# Substitutions in an antibody Fv against methionine–tRNA ligase

The target is methionine–tRNA ligase from the Patescibacteria group.

Target sequence: MSDTITFADFKKLDFRVGKIIKAENIEDAESLMRLKVDFGELGKRTILSGIKKWYQPKDLKGKNFVFVVNLEPKKMMGEESQGMILAAEDESSENCVLLAPESDIAPGTRVH

Starting Fv, with heavy (HC) and light (LC) chains each numbered sequentially: VH: EVTLKESGPALVKPTQTLTLTCTFSGFKLNFFIIDIGWIRQPPGKALEWLANIYGFGDKAYNPSLKNRLTISKDTSKNQVVLTMTNMDPVDTATYYCARSGGTMLDVWGQGTMVTVSS VL: DIQMTQSPSSLSASVGDRVTITCLASEDINGWLAWYQQKPGKAPKLLIYAADKLHSGVPSRFSGSGSGTDYTLTISSLQPEDFATYYCQQDNSAHWTFGGGTKVEIK

Structure prediction before any mutation:
Amino acid sequence: MSDTITFADFKKLDFRVGKIIKAENIEDAESLMRLKVDFGELGKRTILSGIKKWYQPKDLKGKNFVFVVNLEPKKMMGEESQGMILAAEDESSENCVLLAPESDIAPGTRVH
Amino acid sequence: EVTLKESGPALVKPTQTLTLTCTFSGFKLNFFIIDIGWIRQPPGKALEWLANIYGFGDKAYNPSLKNRLTISKDTSKNQVVLTMTNMDPVDTATYYCARSGGTMLDVWGQGTMVTVSS
Amino acid sequence: DIQMTQSPSSLSASVGDRVTITCLASEDINGWLAWYQQKPGKAPKLLIYAADKLHSGVPSRFSGSGSGTDYTLTISSLQPEDFATYYCQQDNSAHWTFGGGTKVEIK
């Protein structure tokens, strides 16, 4: 259940297309994966995501996905994350799919 | 309103296994973005971190207690469970669960006192 | 593990005093530090996160500062409700550690 928000609140979120240039498994983590992401003019960032159950690093490298980039940095298992990859996960957690642009588009492109 | 509540036995005998449950209300347990930690405090002493379970399911344990601790989530019951084996009188403490929703531990349960004694 | 040394372990102060509490980490924690307030018989309350960010609803007389290994909590003008024990906590590593606590008592 979620409350209604204003358009002004929605506009606070900064969503971008990012290209994963490197993906790595993290030692001692069952779910957490490290992504190095190119956001064009915004630069490159390290972003962590608990997607190892559904994705391998090779599945992600070179591909564009949708990220939120204006979250406060967060530590996860001793590693810093500078954003969050968007995913759709069903209630059973059997399926988790990353959100991607329908066709190729430049890294760093704003999503609205 | 968001609340957490610890439940479990008030008295445990040495060598027994302690099971504590943290039950949430006022929010849905979202494994992806909400982290839960367990912290204890012996009477008159400092806080000691025990374990975390992250929204994505990974776990971290205090290394001095690692072999004695297990943390898990039960989304159907909106609960996190901590198990601690081989209890000893030095483990007598108030046990807290707490949530991190993007800032550090911003919501704490009221705590449950566990006494370990023959 | 990262050890957190809190000082002083206790202090006595009067209402209106400026109070400072320090927390020293055994290694660089790069600002990944929180401060909590705890009153007797109550759970801790978050005051400061990320070294210097004030948690929602916390009075502005509380502030945090520091970098590297050295961090400080300041209460600019101590109020009667501020007599409590204060803890620092690092989350730089996967293994969180708390400081030993500082008890702030009425003089």
């Amino acid at each position: 259940m979620s409350d209604t928000i204003t358009f002004a609140d929605f506009k606070k979120l900064d969503f971008r297309v990012g290209k994963i240039i490197k993906a790595e498994n993290i030692e001692d983590a069952e779910s957490l994966m490290r992504l190095k992401v190119d956001f064009g003019e915004l630069g490159k960032r390290t972003i962590l995501s608990g997607i190892k159950k559904w994705y391998q690093p090779k599945d992600l490298k070179g591909k564009n996905f949708v990220f939120v980039v204006n979250l406060e940095p967060k530590k996860m298992m001793g590693e810093e994350s500078q954003g969050m990859i968007l995913a759709a996960e069903d209630e059973s957690s059997e399926n988790c799919v990353l959100l991607a642009p329908e066709s190729d588009i430049a890294p760093g492109t704003r999503v609205h | 309103e968001v609340t957490l509540k610890e439940s479990g036995p008030a008295l445990v005998k040495p060598t027994q296994t302690l099971t504590l449950t943290c039950t949430f209300s006022g929010f849905k347990l979202n494994f992806f973005i909400i982290d839960i930690g367990w912290i204890r405090q012996p009477p008159g002493k400092a806080l000691e971190w025990l374990a975390n379970i992250y929204g994505f399911g990974d776990k971290a344990y205090n290394p001095s207690l690692k072999n004695r601790l297990t943390i898990s989530k039960d989304t159907s019951k909106n609960q996190v469970v901590l198990t601690m084996t081989n209890m000893d009188p030095v483990d007598t403490a108030t046990y807290y669960c707490a949530r991190s929703g993007g800032t550090m531990l911003d919501v704490w349960g009221q705590g449950t006192m566990v006494t370990v004694s023959s | 593990d990262i050890q957190m040394t809190q000082s002083p372990s206790s202090l006595s102060a009067s209402v209106g005093d400026r109070v400072t509490i320090t927390c020293l980490a055994s290694e660089d924690i790069n600002g990944w530090l929180a401060w909590y307030q705890q009153k007797p018989g109550k759970a801790p309350k978050l005051l400061i996160y990320a070294a210097d960010k004030l948690h929602s609803g916390v009075p502005s007389r509380f502030s945090g500062s520091g970098s590297g290994t050295d961090y400080t909590l300041t209460i600019s003008s101590l109020q009667p409700e501020d007599f409590a024990t204060y803890y620092c906590q690092q989350d730089n590593s996967a293994h969180w550690t708390f400081g030993g606590g500082t008890k702030v008592e009425i003089k």

All structures and effects on binding described here are computed predictions, not laboratory measurements.

## HC Y54→L / LC N92→Q

Problem: How does the starting design respond to Y54→L in CDR-H2 together with N92→Q in CDR-L3?

Solution: The mutant is inferior by the score. HC L54 lies against target M76 and M77 but cannot make tyrosine's hydrogen bond to the M77 backbone. LC Q92 preserves the hydrogen bonds to target K75. Suspicion therefore falls on leucine, though this pair cannot separate the effects.

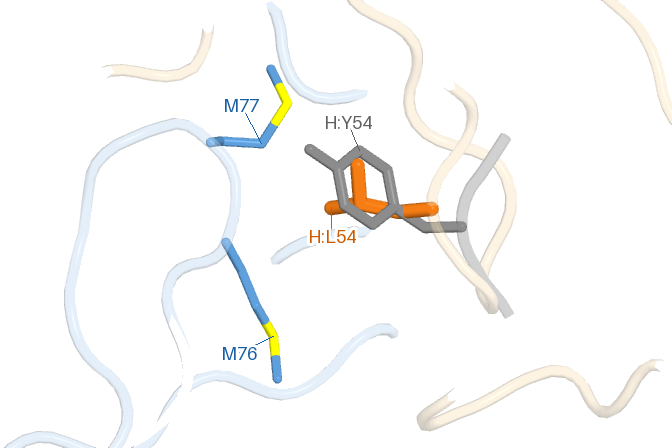
HC Y54→L beside target M76 and M77, with the old side chain gray, the new one orange and target residues blue. Dashes in these pictures mark polar contacts in a single prediction; a bond that most other predictions lack is treated as absent in the text.

## HC F56→M

Problem: What follows when methionine replaces F56 in CDR-H2?

Solution: The score is essentially unchanged, and the start remains the working design. HC M56 keeps the backbone hydrogen bond to target S31 and the packing against S31, L32, G50 and M76. A flexible, nonpolar chain apparently covers this patch about as well as a ring.

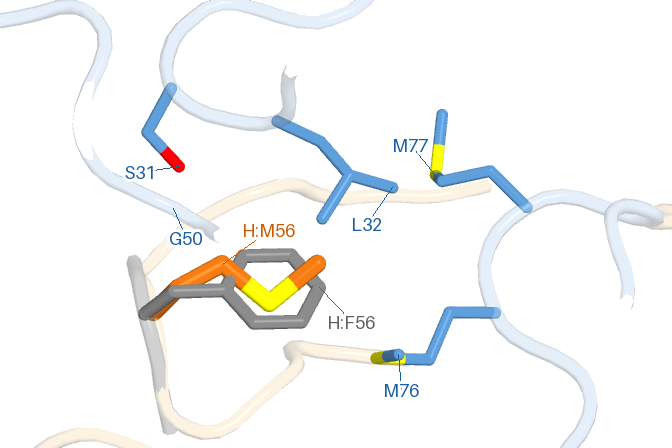
HC F56→M with target S31, L32, G50, M76 and M77.

## LC W32→Y

Problem: How does tyrosine compare with tryptophan at position 32 of CDR-L1?

Solution: By the score, tyrosine is inferior. LC W32 spreads across target P73, K74, K75 and E80, whereas Y32 rests only on K75 and hydrogen-bonds to E80. The new bond seems not to repay the surface lost with the larger ring.

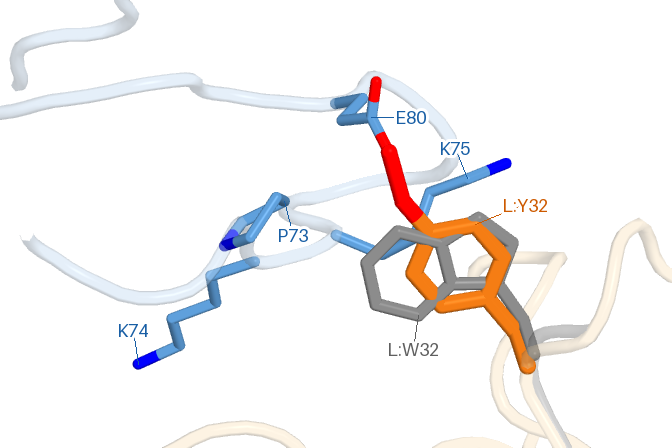
LC W32→Y facing target P73, K74, K75 and E80.

## LC W32→N

Problem: What happens with asparagine at that same position?

Solution: This mutant is far inferior by the score. It cannot be placed reliably on the target, so its contacts are unknown. A small polar amide presumably cannot replace tryptophan's broad face against target P73 to K75 and E80.

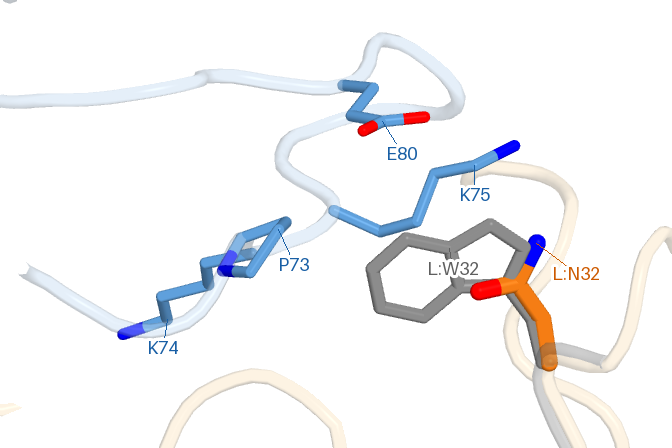
LC W32→N overlaid on the working design's pose, with target P73, K74, K75 and E80.

## HC I33→A

Problem: What is the effect of I33→A in CDR-H1?

Solution: The two designs are about level by the score, and isoleucine stays. HC I33 touches target M84, while alanine makes no consistent contact. That hydrophobic contact appears to contribute little.

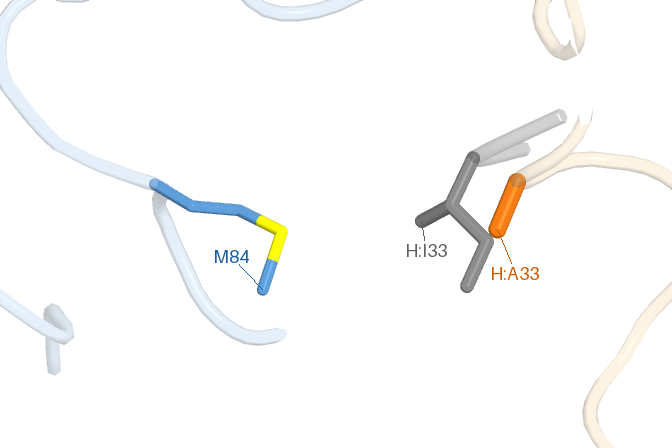
HC I33→A near target M84.

## HC Y54→L

Problem: How does Y54→L in CDR-H2 fare alone?

Solution: It is inferior by the score. Leucine still meets target M77, but the hydrogen bond to that residue's backbone disappears, and a new one from HC D58 to target S31 does not compensate. Tyrosine's advantage may lie in its hydroxyl, its ring or both.

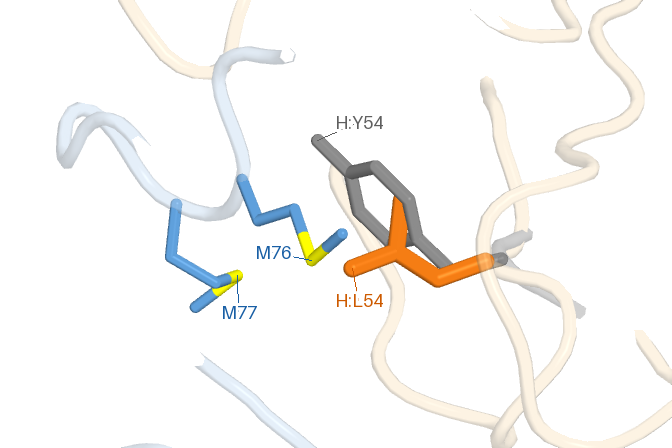
HC Y54→L with target M76 and M77.

## HC F56→L

Problem: Where does leucine rank against F56 in CDR-H2?

Solution: Leucine proves inferior by the score. It retains the backbone hydrogen bond to target S31 and contact with G50, but gives up packing against S31, L32 and M76. New contacts from HC F32 to target M84 and HC D58 to target S31 do not offset this. Since methionine is tolerated, reach and shape probably matter more than hydrophobicity alone.

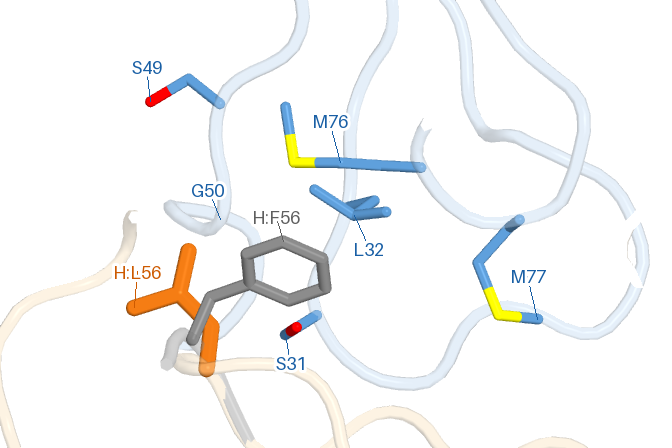
HC F56→L among target S31, L32, S49, G50, M76 and M77.

## HC D58→S / LC Y49→N

Problem: What comes of pairing D58→S in CDR-H2 with Y49→N in the LC framework?

Solution: The pair is far inferior by the score, and the model finds no trustworthy binding arrangement. In the working design, HC D58 hydrogen-bonds to the backbone of target E30, S31 and L32, while LC Y49 lies against target E72 and hydrogen-bonds to it. Shorter side chains could weaken either anchor, so neither substitution can be blamed alone.

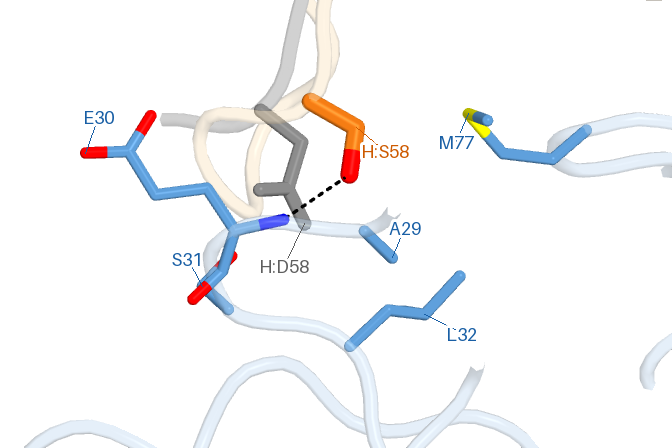
HC D58→S with target A29, E30, S31, L32 and M77.

## LC D91→Y

Problem: How does the design respond when D91 in CDR-L3 becomes tyrosine?

Solution: The mutant is superior by the score and becomes the working design. Aspartate only grazes target K75, whereas tyrosine settles against it, although LC W32 loses contact with target K74. Lysine has a long hydrocarbon stem beneath its charge, and an aromatic ring plausibly uses that surface better than a poorly placed acid uses the charge.

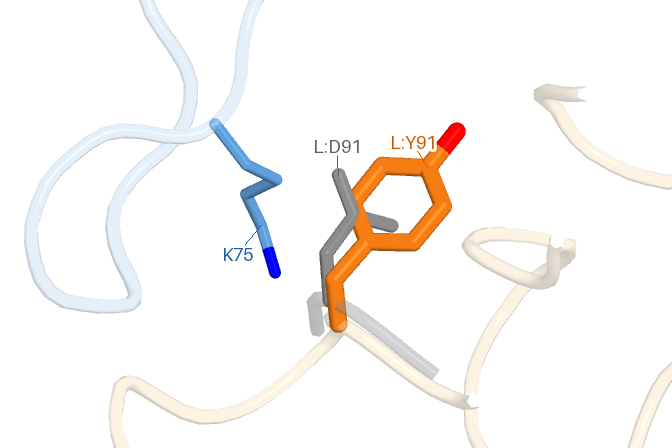
LC D91→Y beside target K75.

## HC F31→H / HC F56→K

Problem: What results from combining F31→H in CDR-H1 with F56→K in CDR-H2?

Solution: By the score this mutant is superior, and both substitutions carry forward. HC H31 reaches target M84, where phenylalanine had no lasting contact. HC K56 leaves target L32, G50 and M76 to lie against W54 and form a salt bridge with E89. Meanwhile, HC F32 gains packing against target L32, L48 and S49.

The rearrangement costs the salt bridge from HC D35 to target K74, the hydrogen bond from HC Y54 to target M77, and contact between HC D58 and target A29. The gains seem to outweigh these losses, but credit cannot be divided between the substitutions.

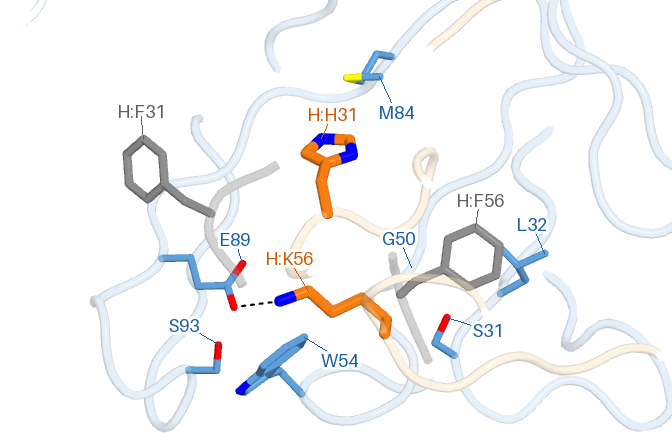
HC F31→H / HC F56→K with target S31, L32, G50, W54, M84, E89 and S93.

## HC D35→A

Problem: What does D35→A in CDR-H1 do in this background?

Solution: Alanine is superior by the score and joins the working design. Neither residue has a stable target contact here, so direct contacts do not explain the result. Removing a charge that no longer pairs with target K74 may help, and a hydrogen bond also appears between LC W32 and target E80.

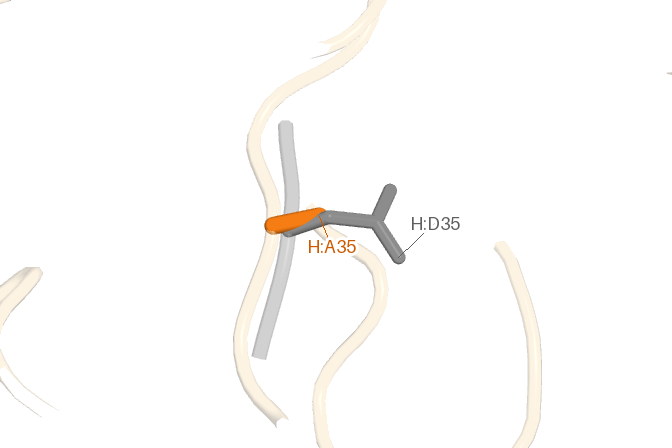
HC D35→A, with no target residue close enough to draw.

## LC N92→Q

Problem: How does N92→Q in CDR-L3 fare alone?

Solution: The score hardly moves, so asparagine remains. Both amides hydrogen-bond to target K75, and the backbone bond from LC position 92 also persists. The site seems to accommodate an extra methylene without profiting from it.

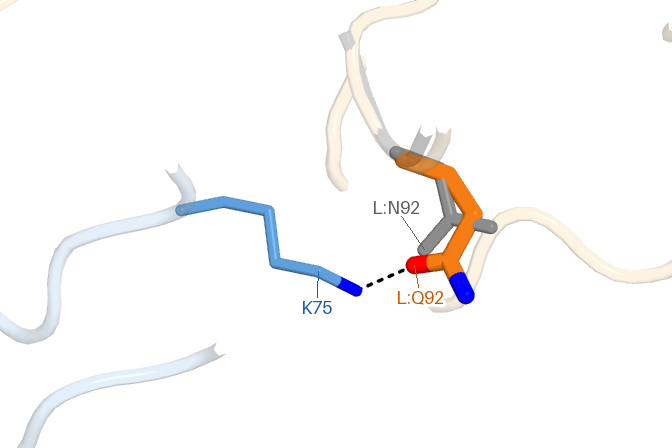
LC N92→Q next to target K75.

## HC H31→P / LC N92→D

Problem: What happens when H31→P in CDR-H1 accompanies N92→D in CDR-L3?

Solution: The result is far inferior by the score. LC D92 keeps the backbone bond to target K75 and turns the side-chain bond into a salt bridge. HC P31, however, loses target M84. Elsewhere, HC I33 gains target M76 and LC W32 loses its hydrogen bond to target E80. Proline's constrained backbone may distort CDR-H1, though a cost from aspartate cannot be excluded.

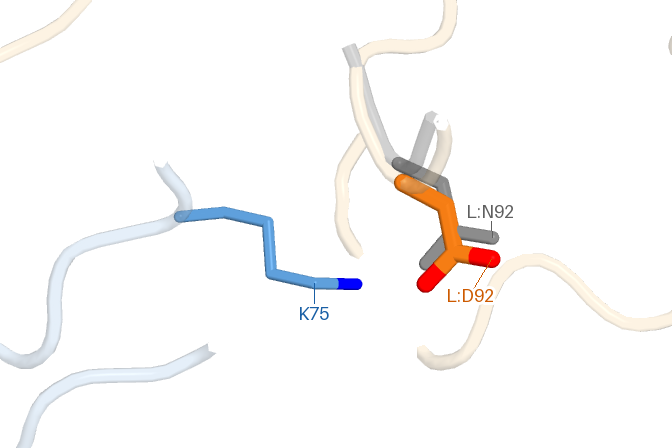
LC N92→D with target K75.

## HC H31→N / HC F32→V

Problem: How do the neighboring CDR-H1 substitutions H31→N and F32→V perform?

Solution: Together they are inferior by the score. HC N31 lets go of target M84, and HC V32 holds target L32 and G50 but misses L48, S49 and M76. HC K56 also loses target S31, and LC W32 its hydrogen bond to target E80. The smaller side chains probably cover too little surface, in unknown shares.

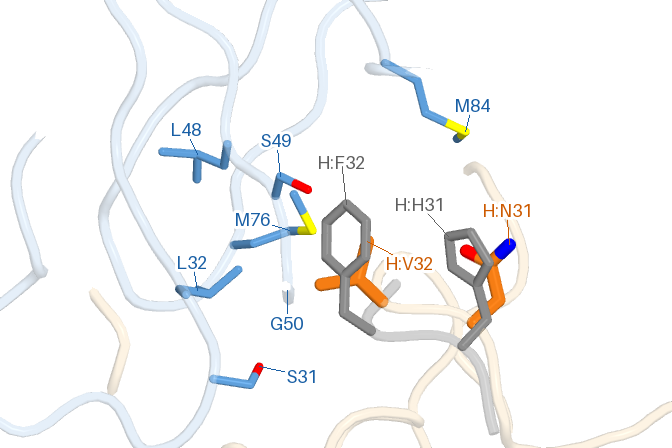
HC H31→N / HC F32→V among target S31, L32, L48, S49, G50, M76 and M84.

## HC K59→E / LC A94→Y

Problem: Where does a mutant with K59→E in CDR-H2 and A94→Y in CDR-L3 rank?

Solution: It ranks as inferior by the score. HC K59 forms a salt bridge with target E30, whereas glutamate merely brushes M77. LC Y94 contacts target M77, as alanine already does. Also lost are packing from HC D58 to target L32 and HC A60 to target M77, and the LC W32 hydrogen bond. Charge reversal near E30 is a plausible cause, but tyrosine's bulk may contribute.

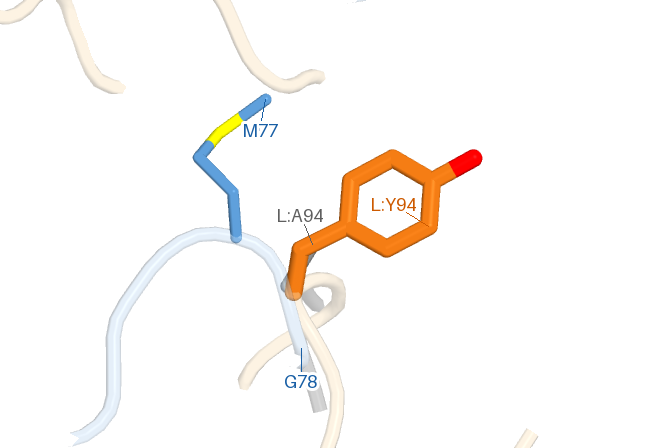
LC A94→Y beside target M77 and G78.

## HC N30→Y / HC I33→T

Problem: What is the joint effect of N30→Y and I33→T in CDR-H1?

Solution: The mutant is comparable by the score and is not adopted. HC Y30 leans on target E89, which asparagine scarcely reaches, and HC T33 contacts target K74 in place of M84. LC W32 again loses its hydrogen bond. These changes may each be minor, or they may cancel.

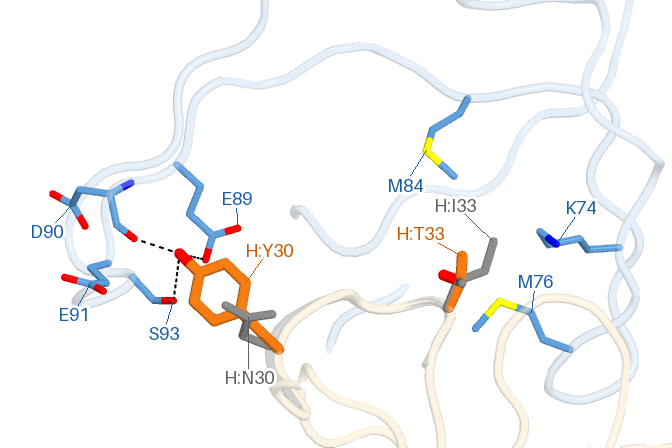
HC N30→Y / HC I33→T with target K74, M76, M84, E89, D90, E91 and S93.

## HC F32→N / LC A94→Q

Problem: What follows from F32→N in CDR-H1 with A94→Q in CDR-L3?

Solution: By the score, the combination is inferior. HC N32 hydrogen-bonds to target S31 and touches L32, but abandons L48, S49, G50 and M76. LC Q94 stays against target M77. Hydrogen bonds appear from HC Y54 to target M77 and HC G101 to target K74, while HC K56 loses target S31 and LC W32 its hydrogen bond. As with valine, reduced packing at HC position 32 is a likely cost, though neither mutant isolates it.

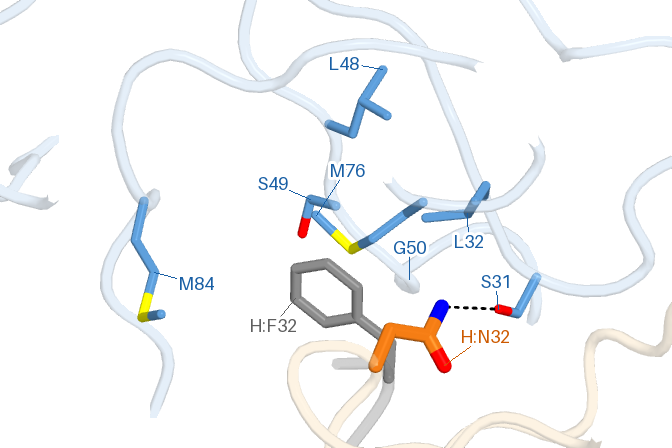
HC F32→N with target S31, L32, L48, S49, G50, M76 and M84.

## HC F31→H / HC D35→A / HC F56→K / LC D91→Y

The best design overall carries these substitutions. It is far superior to the start by the score, and its interface is predicted with confidence.

Final sequence: VH: EVTLKESGPALVKPTQTLTLTCTFSGFKLNHFIIAIGWIRQPPGKALEWLANIYGKGDKAYNPSLKNRLTISKDTSKNQVVLTMTNMDPVDTATYYCARSGGTMLDVWGQGTMVTVSS VL: DIQMTQSPSSLSASVGDRVTITCLASEDINGWLAWYQQKPGKAPKLLIYAADKLHSGVPSRFSGSGSGTDYTLTISSLQPEDFATYYCQQYNSAHWTFGGGTKVEIK

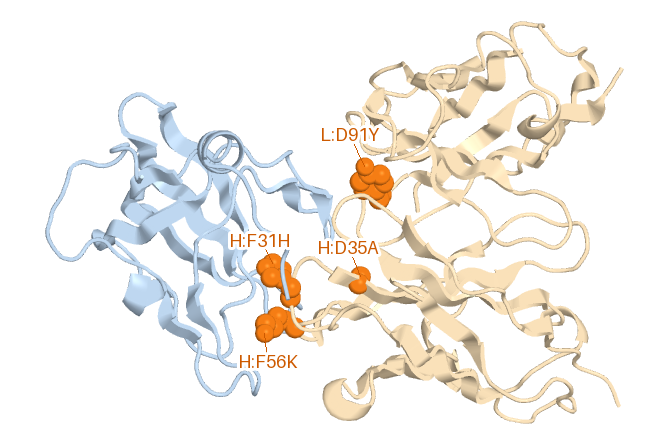
The whole final complex, with the target pale blue, the binder pale orange and side chains that differ from the start as orange spheres.

## What the target wants from a binder

Along target E72 to K75 and E80, the predictions favor aromatic side chains: tryptophan at LC 32 and tyrosine at LC 91. Either amide serves at LC 92. LC Y49 holds target E72, although its importance is tested only in a pair.

Target L32, L48, S49, G50 and M76 appear to want broad nonpolar coverage, supplied by HC F32, while target M77 prefers tyrosine to leucine at HC 54. HC H31 against target M84 and HC K56 against target W54 and E89 are favored together. Paired mutants also support keeping HC D58 for the backbone of the target's E30 loop and HC K59 for that glutamate's charge. HC 33 tolerates smaller residues, and alanine is preferred at HC 35 once its salt bridge is gone.

For predicted binding, avoid shrinking LC W32 or HC Y54 and, less certainly, shrinking HC F32, placing proline at HC 31 or reversing the charge at HC 59. An added hydrogen bond or salt bridge does not reliably make up for lost packing.